Student: Which surface of the target does this minibinder cover?

Tutor: The target is a SinR family protein from Clostridium, and the binder covers an exposed strand with the helices and loops around it. All the structures and binding effects we discuss are inferred by computation, not observed in experiments.

Student: The target sequence is: MSIYLITYHLREDNENCGCGNDEHHHHNDANLIRKIKSLGAWAHFMPSSFLIHTSMNINELLKDLKSIVSEKDLIFVSKIDSKTSASLTPEVLDWIEKKENN

The binder starts as: GLLDVLFEIEEKLEELFDNWLVENPDGDNDEAIITVREKDLKPGKKEEAKKFFKKIVKDYSSNITITIILDDIKLKLSNEGVEVFVKRQ

A model of the two together, with the target as the first chain:
């Protein structure tokens, strides 16, 4: 089991697609978030950043995420641990320590 | 499901707090834990945050269990109601 940081920036290319559903929401990241949250235990701590705890290796993980996003989107994945991570939010570090100690 | 319930909550947390954490502890889709602190509340958002938490407590109706940790207060929301726990200081 490994802990990965996933962070992304999805580009909005269509300003006039007629999908402006002002009724509830307009996020284009819903499919990506659903995929990330399906991969194992997760922590959402910044708008476009997640931690996951999964048995997937980084190549499998990136391939799976790439199938959801477009070529213009930015995505970064890094394997992390508590020894080389820092946060102004202690609960994020506690999550990492808890998962890495299994 | 869990995504639908959390999507609206997560959007509101981002509007109200500078720092927040939402986690799913075991990969199950039936539980989430939210951790926030009063000190991380954005300036001028205190009354909006009070309304938000009061509305959740009043209106929560889901088979998903959500635990909200706000400083020394713990709110456990489920389809059986709301449980409130307070640590002594």
């Amino acid at each position: 089991m490994s802990i990965y940081l996933i962070t992304y920036h999805l580009r909005e290319d269509n300003e006039n697609c007629g999908c402006g559903n002002d009724e509830h929401h307009h996020h284009n990241d819903a499919n990506l978030i659903r995929k990330i949250k399906s991969l194992g235990a997760w922590a959402h701590f910044m708008p476009s950043s997640f931690l996951i705890h999964t048995s997937m290796n980084i190549n499998e993980l990136l391939k799976d995420l790439k199938s959801i996003v477009s070529e213009k989107d930015l995505i970064f994945v890094s394997k992390i641990d508590s020894k080389t991570s820092a946060s102004l939010t202690p609960e994020v570090l506690d999550w990492i320590e808890k998962k890495e100690n299994n | 499901g869990l995504l639908d319930v959390l999507f609206e909550i997560e959007e509101k947390l981002e509007e109200l707090f500078d720092n927040w954490l939402v986690e799913n502890p075991d990969g199950d889709n039936d539980e989430a834990i939210i951790t926030v602190r009063e000190k991380d509340l954005k300036p001028g958002k205190k009354e909006e945050a009070k309304k938000f938490f009061k509305k959740i407590v009043k209106d929560y109706s889901s088979n998903i269990t959500i635990t909200i940790i706000l400083d020394d207060i713990k709110l456990k929301l489920s389809n059986e109601g709301v449980e409130v726990f307070v640590k002594r200081q």

Binder W20, in a loop, rests against target H44, F45, M46 and P47. What happens to binding with W20M?

Tutor: Predicted binding drops sharply. Methionine only grazes target H44, and the binder's first helix loses contacts with target R34, H44 and P47. A slim, flexible chain probably cannot replace the broad indole ring. The starting design remains the current lead.

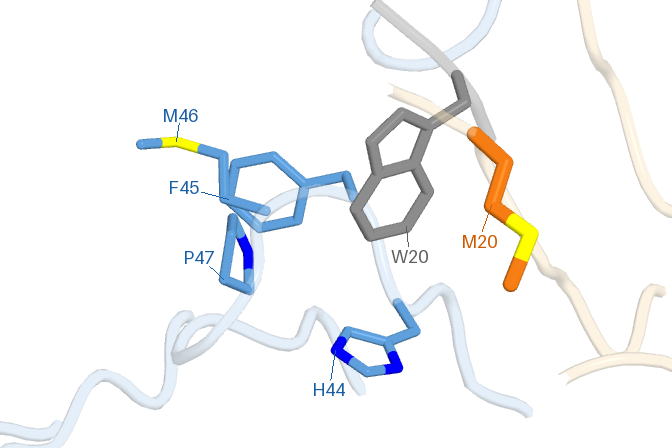
W20M is shown with the old side chain in gray, the new one in orange, and target H44, F45, M46 and P47 in blue. The close-ups each come from a single predicted structure, whose polar contacts are dashed; the discussion ignores those that don't recur across predictions.

Student: Binder loop residue P25 hydrogen-bonds through its backbone to target K99. Does P25W make the binder stickier?

Tutor: Yes, it is predicted to be stickier, and it becomes the current lead. The tryptophan finds no stable partner in this model, and contacts with target F45 and P47 fall away elsewhere, so the contacts leave the gain unexplained.

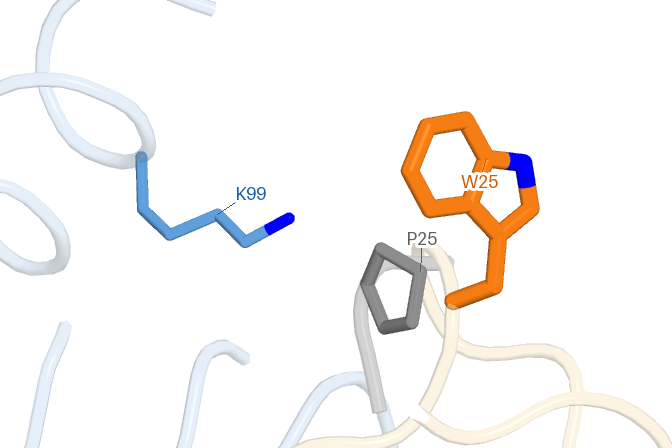
P25W is shown beside target K99.

Student: Binder T35, on the second strand, touches target E91. How does T35K compare with the current lead in affinity?

Tutor: It falls short in the prediction and is dropped. Lysine still touches E91, though without a salt bridge, and other binder residues regain contacts with target F45, P47 and T89. None of that accounts for the loss.

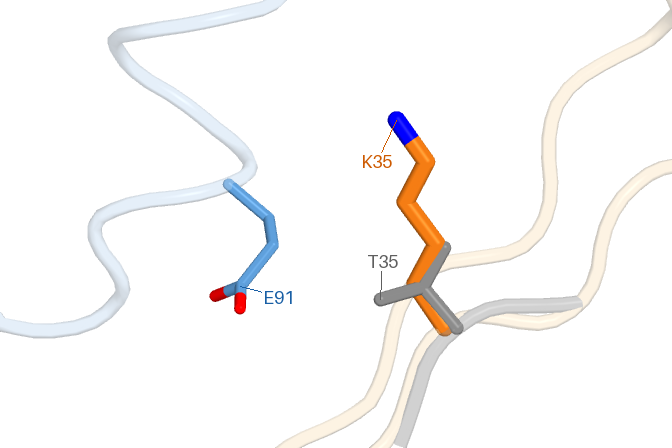
T35K is shown beside target E91.

Student: Binder E11, in the first helix, has no lasting target contact. Suppose it becomes E11D: what happens to binding?

Tutor: Computed binding stays about level, so the change is not kept. The shorter aspartate hydrogen-bonds to target H27, but an exposed bond competes with water and may add little.

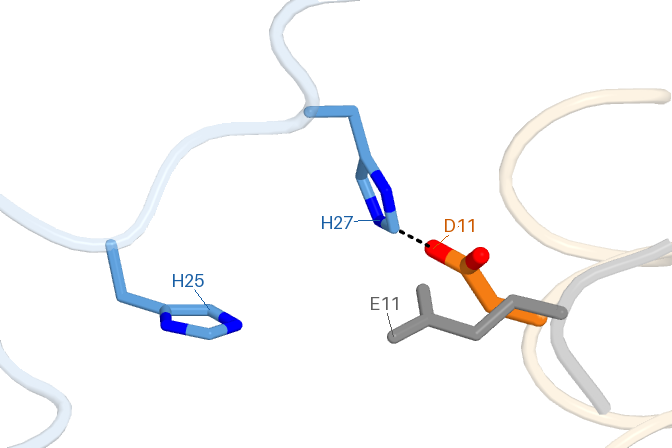
E11D appears with target H25 and H27.

Student: Binder V22, on the first strand, lies against target W42 and pairs backbone to backbone with target H44. Does changing it along with the unengaged E11, as E11D/V22D, make the binder stickier?

Tutor: No, it is predicted to be far less sticky, with no reliable placement on the target. Since E11D alone is neutral, V22D is the likely cause. Aspartate favors strands poorly and would put a charge against an aromatic ring.

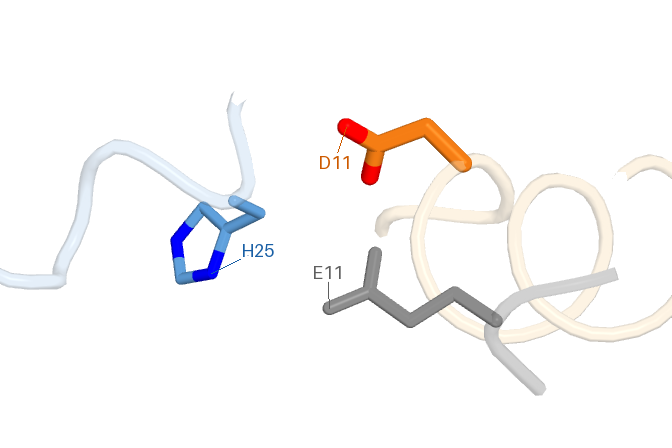
E11D appears near target H25, with the candidate laid onto the earlier design's pose.

Student: In the current lead, binder F7 in the first helix nestles against target A30, I33 and R34, while binder W20 touches target H44. How does F7Q/W20M compare?

Tutor: Its modelled affinity falls far short. Glutamine makes no lasting contact, and methionine only brushes target H44 and F45. W20M is already costly alone, so the effect of losing the phenylalanine ring is unclear.

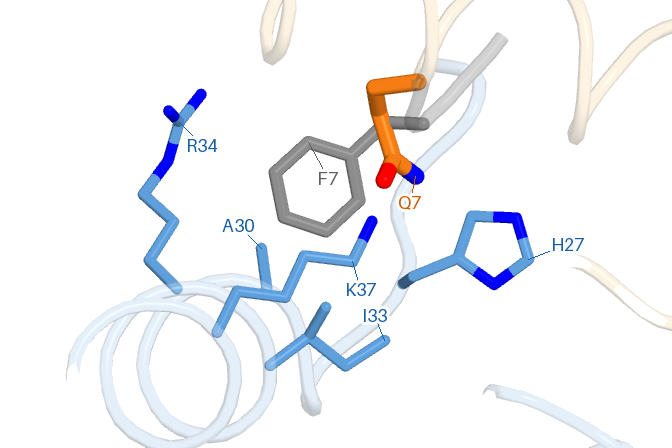
F7Q is shown with target H27, A30, I33, R34 and K37.

Student: Binder V22 meets target W42 and H44, its neighbor E23 touches target W95, and loop residue D26 grazes target A41. What does V22R/E23M/D26V do to binding?

Tutor: Expected binding decreases greatly, and no dependable bound arrangement emerges. A charge at binder position 22 may again disrupt the strand pairing, although this candidate cannot separate the three changes.

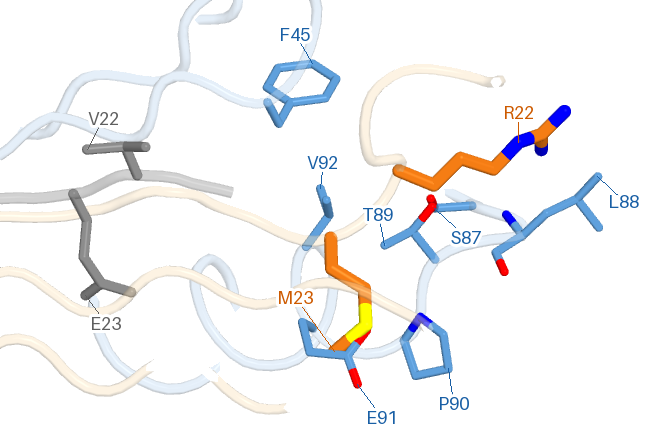
E23M and V22R appear near target F45, T89, E91 and V92, with the candidate laid onto the earlier design's pose.

Student: Binder N24, on the first strand, lies against target W42 and pairs with its backbone. In the binder's loops, N29 hydrogen-bonds to target W42 and the K37 backbone, and R37 forms a salt bridge with target E91. Is N24Y/N29F/R37Q stickier?

Tutor: No, much less sticky, by prediction. Tyrosine preserves the W42 contacts, but F29 and Q37 disengage and the binder shifts. Losing those polar links plausibly outweighs the new contacts with target A41 and W42 elsewhere.

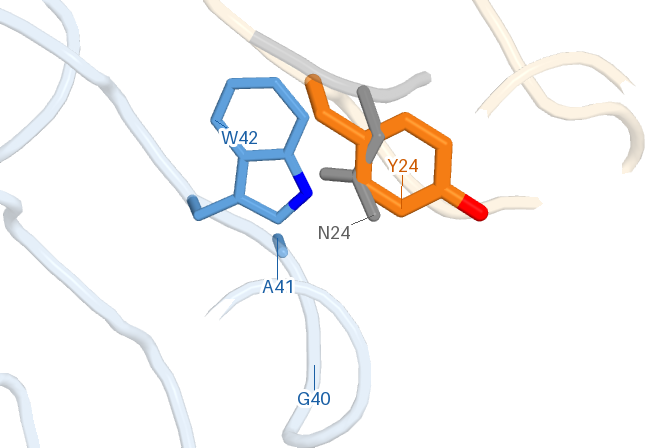
N24Y is shown with target G40, A41 and W42.

Student: Binder E23 touches target W95, loop residue G27 skims target G40 and A41, and binder R37 pairs with target E91. How does E23F/G27D/R37S compare with the current lead?

Tutor: It falls far below it in computed affinity. Phenylalanine reaches target A43, E91, V92 and W95, but aspartate only skims A41 and serine gives up the salt bridge. Binder F7, W20 and L21 also lose contacts, so a fuller local fit may come at the expense of the wider interface.

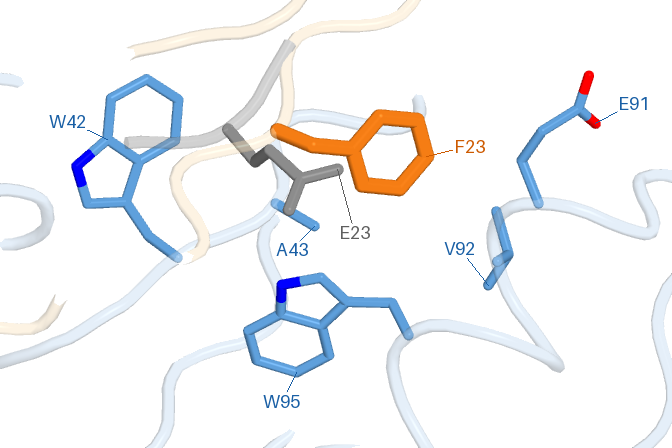
E23F is shown among target W42, A43, E91, V92 and W95.

Student: With binder F7 against target A30, I33 and R34, and binder E23 against target W95, what happens with F7E/E23S?

Tutor: Predicted binding decreases. Glutamate forms a salt bridge with target R34, and serine touches target A43 instead of W95. The new charge pair probably cannot repay the lost nonpolar contact, though either change could be responsible.

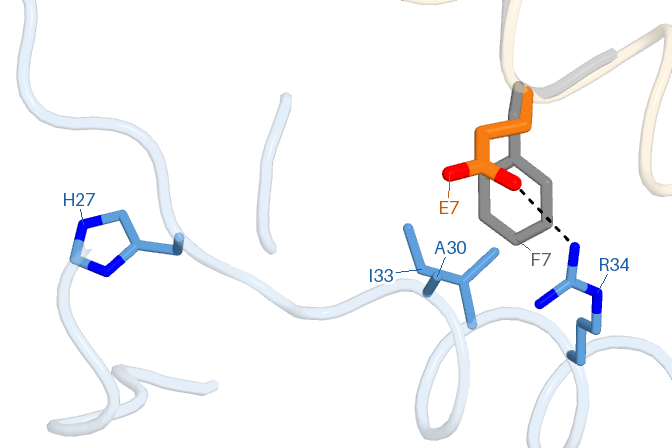
F7E appears with target H27, A30, I33 and R34.

Student: Binder E23 leans on target W95, and binder I69, on the third strand, on target E91. Does E23I/I69V make it stickier?

Tutor: Yes, the prediction is stickier, and both changes join P25W in the current lead. Isoleucine fits against target A43 and W95, valine hardly reaches E91, and binder F7 loses target R34. A branched, strand-favoring side chain plausibly suits the nonpolar patch by W95, but neither change is tested alone.

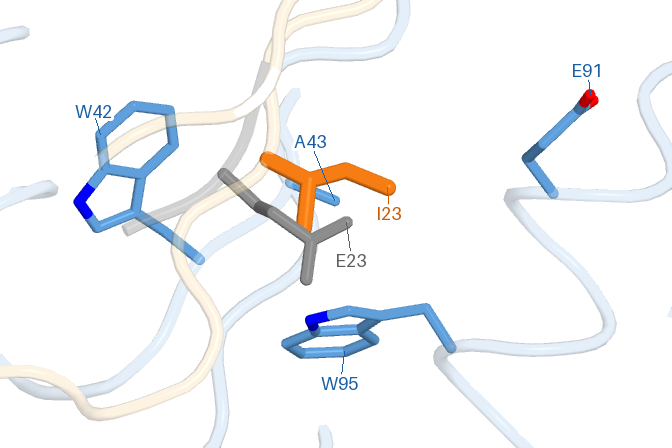
E23I is shown with target W42, A43, E91 and W95.

Student: In this lead, binder W25 lies against target W95, K98 and K99, with a backbone hydrogen bond to K99. How does W25L compare?

Tutor: Its expected affinity is lower. Leucine keeps the backbone bond but loses the side-chain contacts. This suggests that a large, flat ring covers the target's tryptophan and lysine stems in a way a smaller hydrophobic group cannot.

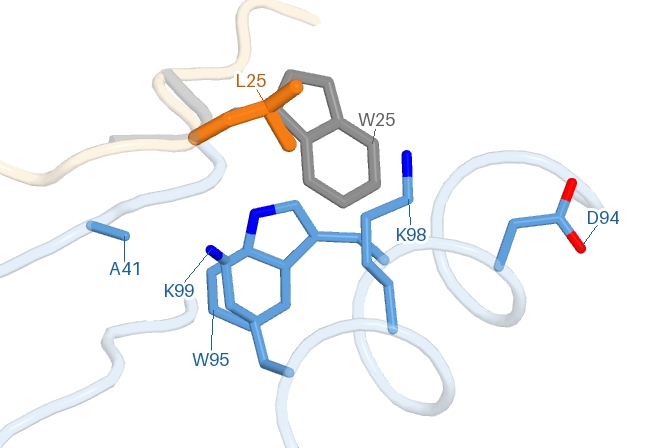
W25L appears with target A41, D94, W95, K98 and K99.

Student: In the binder's first helix, E8 has no regular partner, while E10 forms a salt bridge with target K37 and both touches and hydrogen-bonds to target H44. Binder V22 still meets target W42 and H44. What happens with E8K/E10M/V22K?

Tutor: Modelled binding falls steeply, and the binder has no trustworthy placement. Methionine cannot replace the glutamate's polar bonds, and lysine at position 22 would bring positive charge near target K37. Either could contribute.

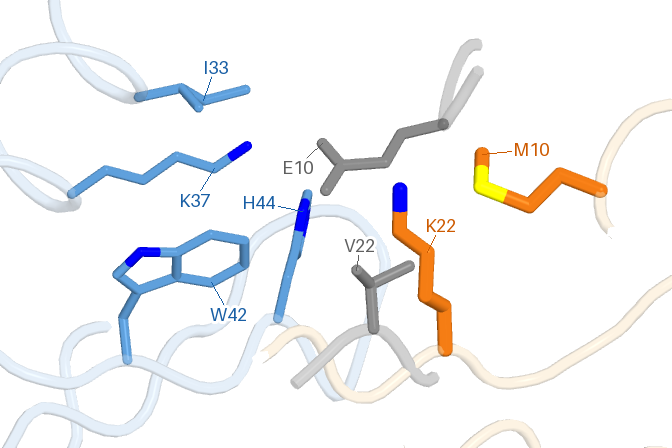
V22K and E10M are shown with target I33, K37, W42 and H44.

Student: Binder L6, in the first helix, shares target W42 with binder V22, and binder E11 now hydrogen-bonds to target H27. Is L6K/E11W/V22L stickier?

Tutor: No, it is computed to be far less sticky. Leucine retains the valine's contacts and tryptophan meets target H27 and A30, but lysine leaves W42. Binder F7 gains contacts while binder D4 loses its salt bridge to target R34. Uncovering W42 is one possible cause among several.

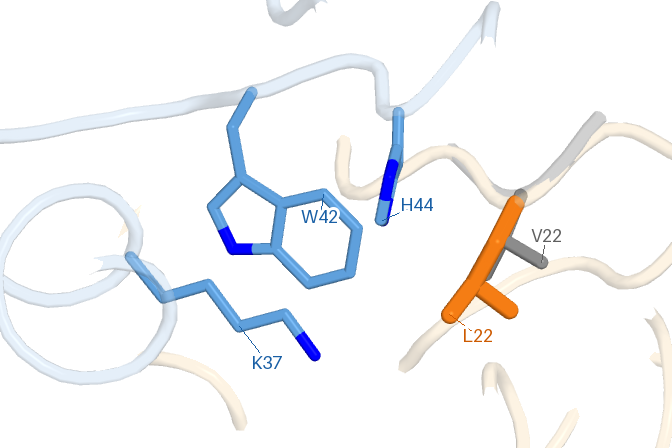
V22L is shown with target K37, W42 and H44.

Student: Binder E11 has that bond to target H27, whereas binder L70 on the third strand and D72 in a loop have no stable target contact. How does E11D/L70F/D72N compare?

Tutor: It outperforms the current lead in predicted affinity and replaces it. Aspartate both bonds to H27 and rests against it, while F70 and N72 stay unengaged. Binder F7 regains target R34, though binder E10 sits less closely on target H44 and binder K74 loses a salt bridge to target E91. E11D alone is neutral in an earlier lead, so the contacts do not settle which change helps.

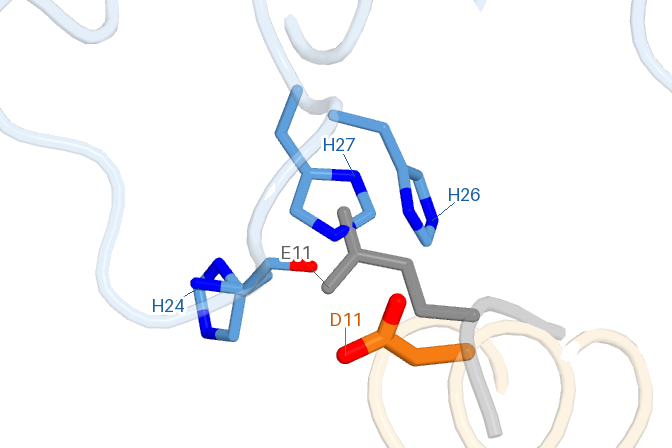
E11D appears with target H24, H26 and H27.

Student: Binder E14, in the first helix, just reaches target P47, and binder W20 rests on target H44. What does E14I/W20S do to binding?

Tutor: Predicted binding decreases greatly, leaving no convincing bound arrangement. As with W20M, losing the large ring is a likely reason, though E14I may contribute.

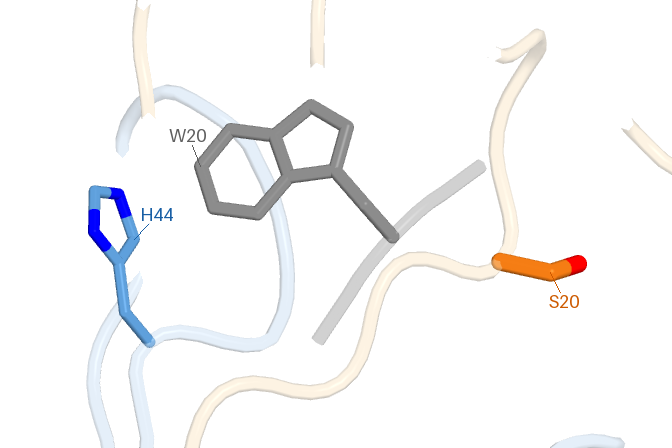
W20S appears near target H44, with the candidate laid onto the earlier design's pose.

Student: Binder I23 touches target A43 and W95, binder W25 covers target W95, K98 and K99, and binder T35 grazes target E91. Does I23E/W25P/T35I make it stickier?

Tutor: No, it is expected to be far less sticky. Glutamate still reaches A43 and W95, isoleucine meets E91, and contacts with target F45, M46 and P47 return elsewhere, but proline keeps only the backbone bond to K99. Reversing two changes from earlier improvements probably explains the drop.

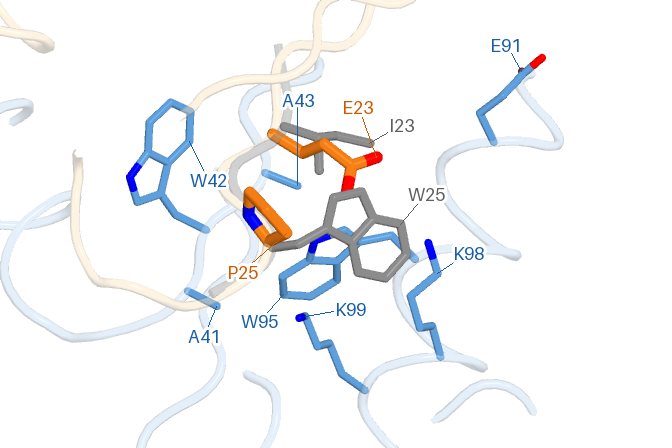
W25P and I23E are shown with target A43, W95, K98 and K99.

Student: Which design comes out best overall?

Tutor: The one carrying E11D/E23I/P25W/I69V/L70F/D72N. Its predicted binding is far better than the starting design's, and its interface is modelled with confidence. Its sequence is: GLLDVLFEIEDKLEELFDNWLVINWDGDNDEAIITVREKDLKPGKKEEAKKFFKKIVKDYSSNITITIVFDNIKLKLSNEGVEVFVKRQ

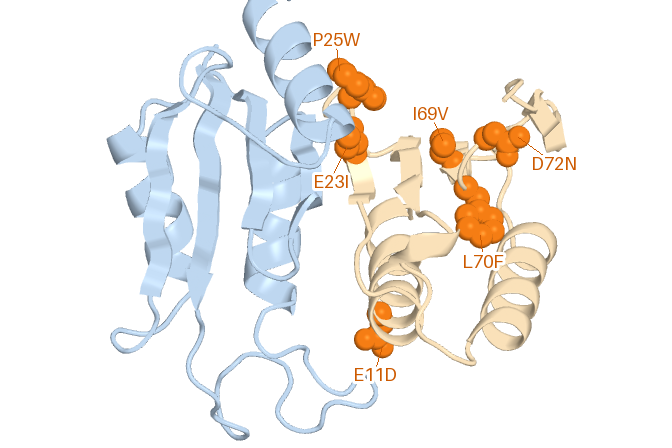
The final complex shows the target in pale blue and the binder in pale orange, with side chains that differ from the start as orange spheres.

Student: What does this target want from a binder?

Tutor: The predictions favor a binder strand that pairs with target H44 and W42 through V22 and N24, with nonpolar side chains along it: L21 against target F45, E91 and V92, valine at 22, and probably isoleucine at 23. They favor a tryptophan at each end, W20 on target H44 and W25 on target W95, K98 and K99.

In the binder's first helix, the favored design keeps hydrophobic L6 and F7, with acidic D4, E10 and D11 facing target R34, K37 and H27 respectively. Binder N29 adds hydrogen bonds from a loop. Support for these is weaker, resting on contacts and combined changes.

The predictions disfavor shrinking either tryptophan, placing a charge at binder position 22, and combinations that make L6 or F7 polar or strip the polar links of binder E10, N29 or R37. An extra contact alone is no assurance of better predicted binding.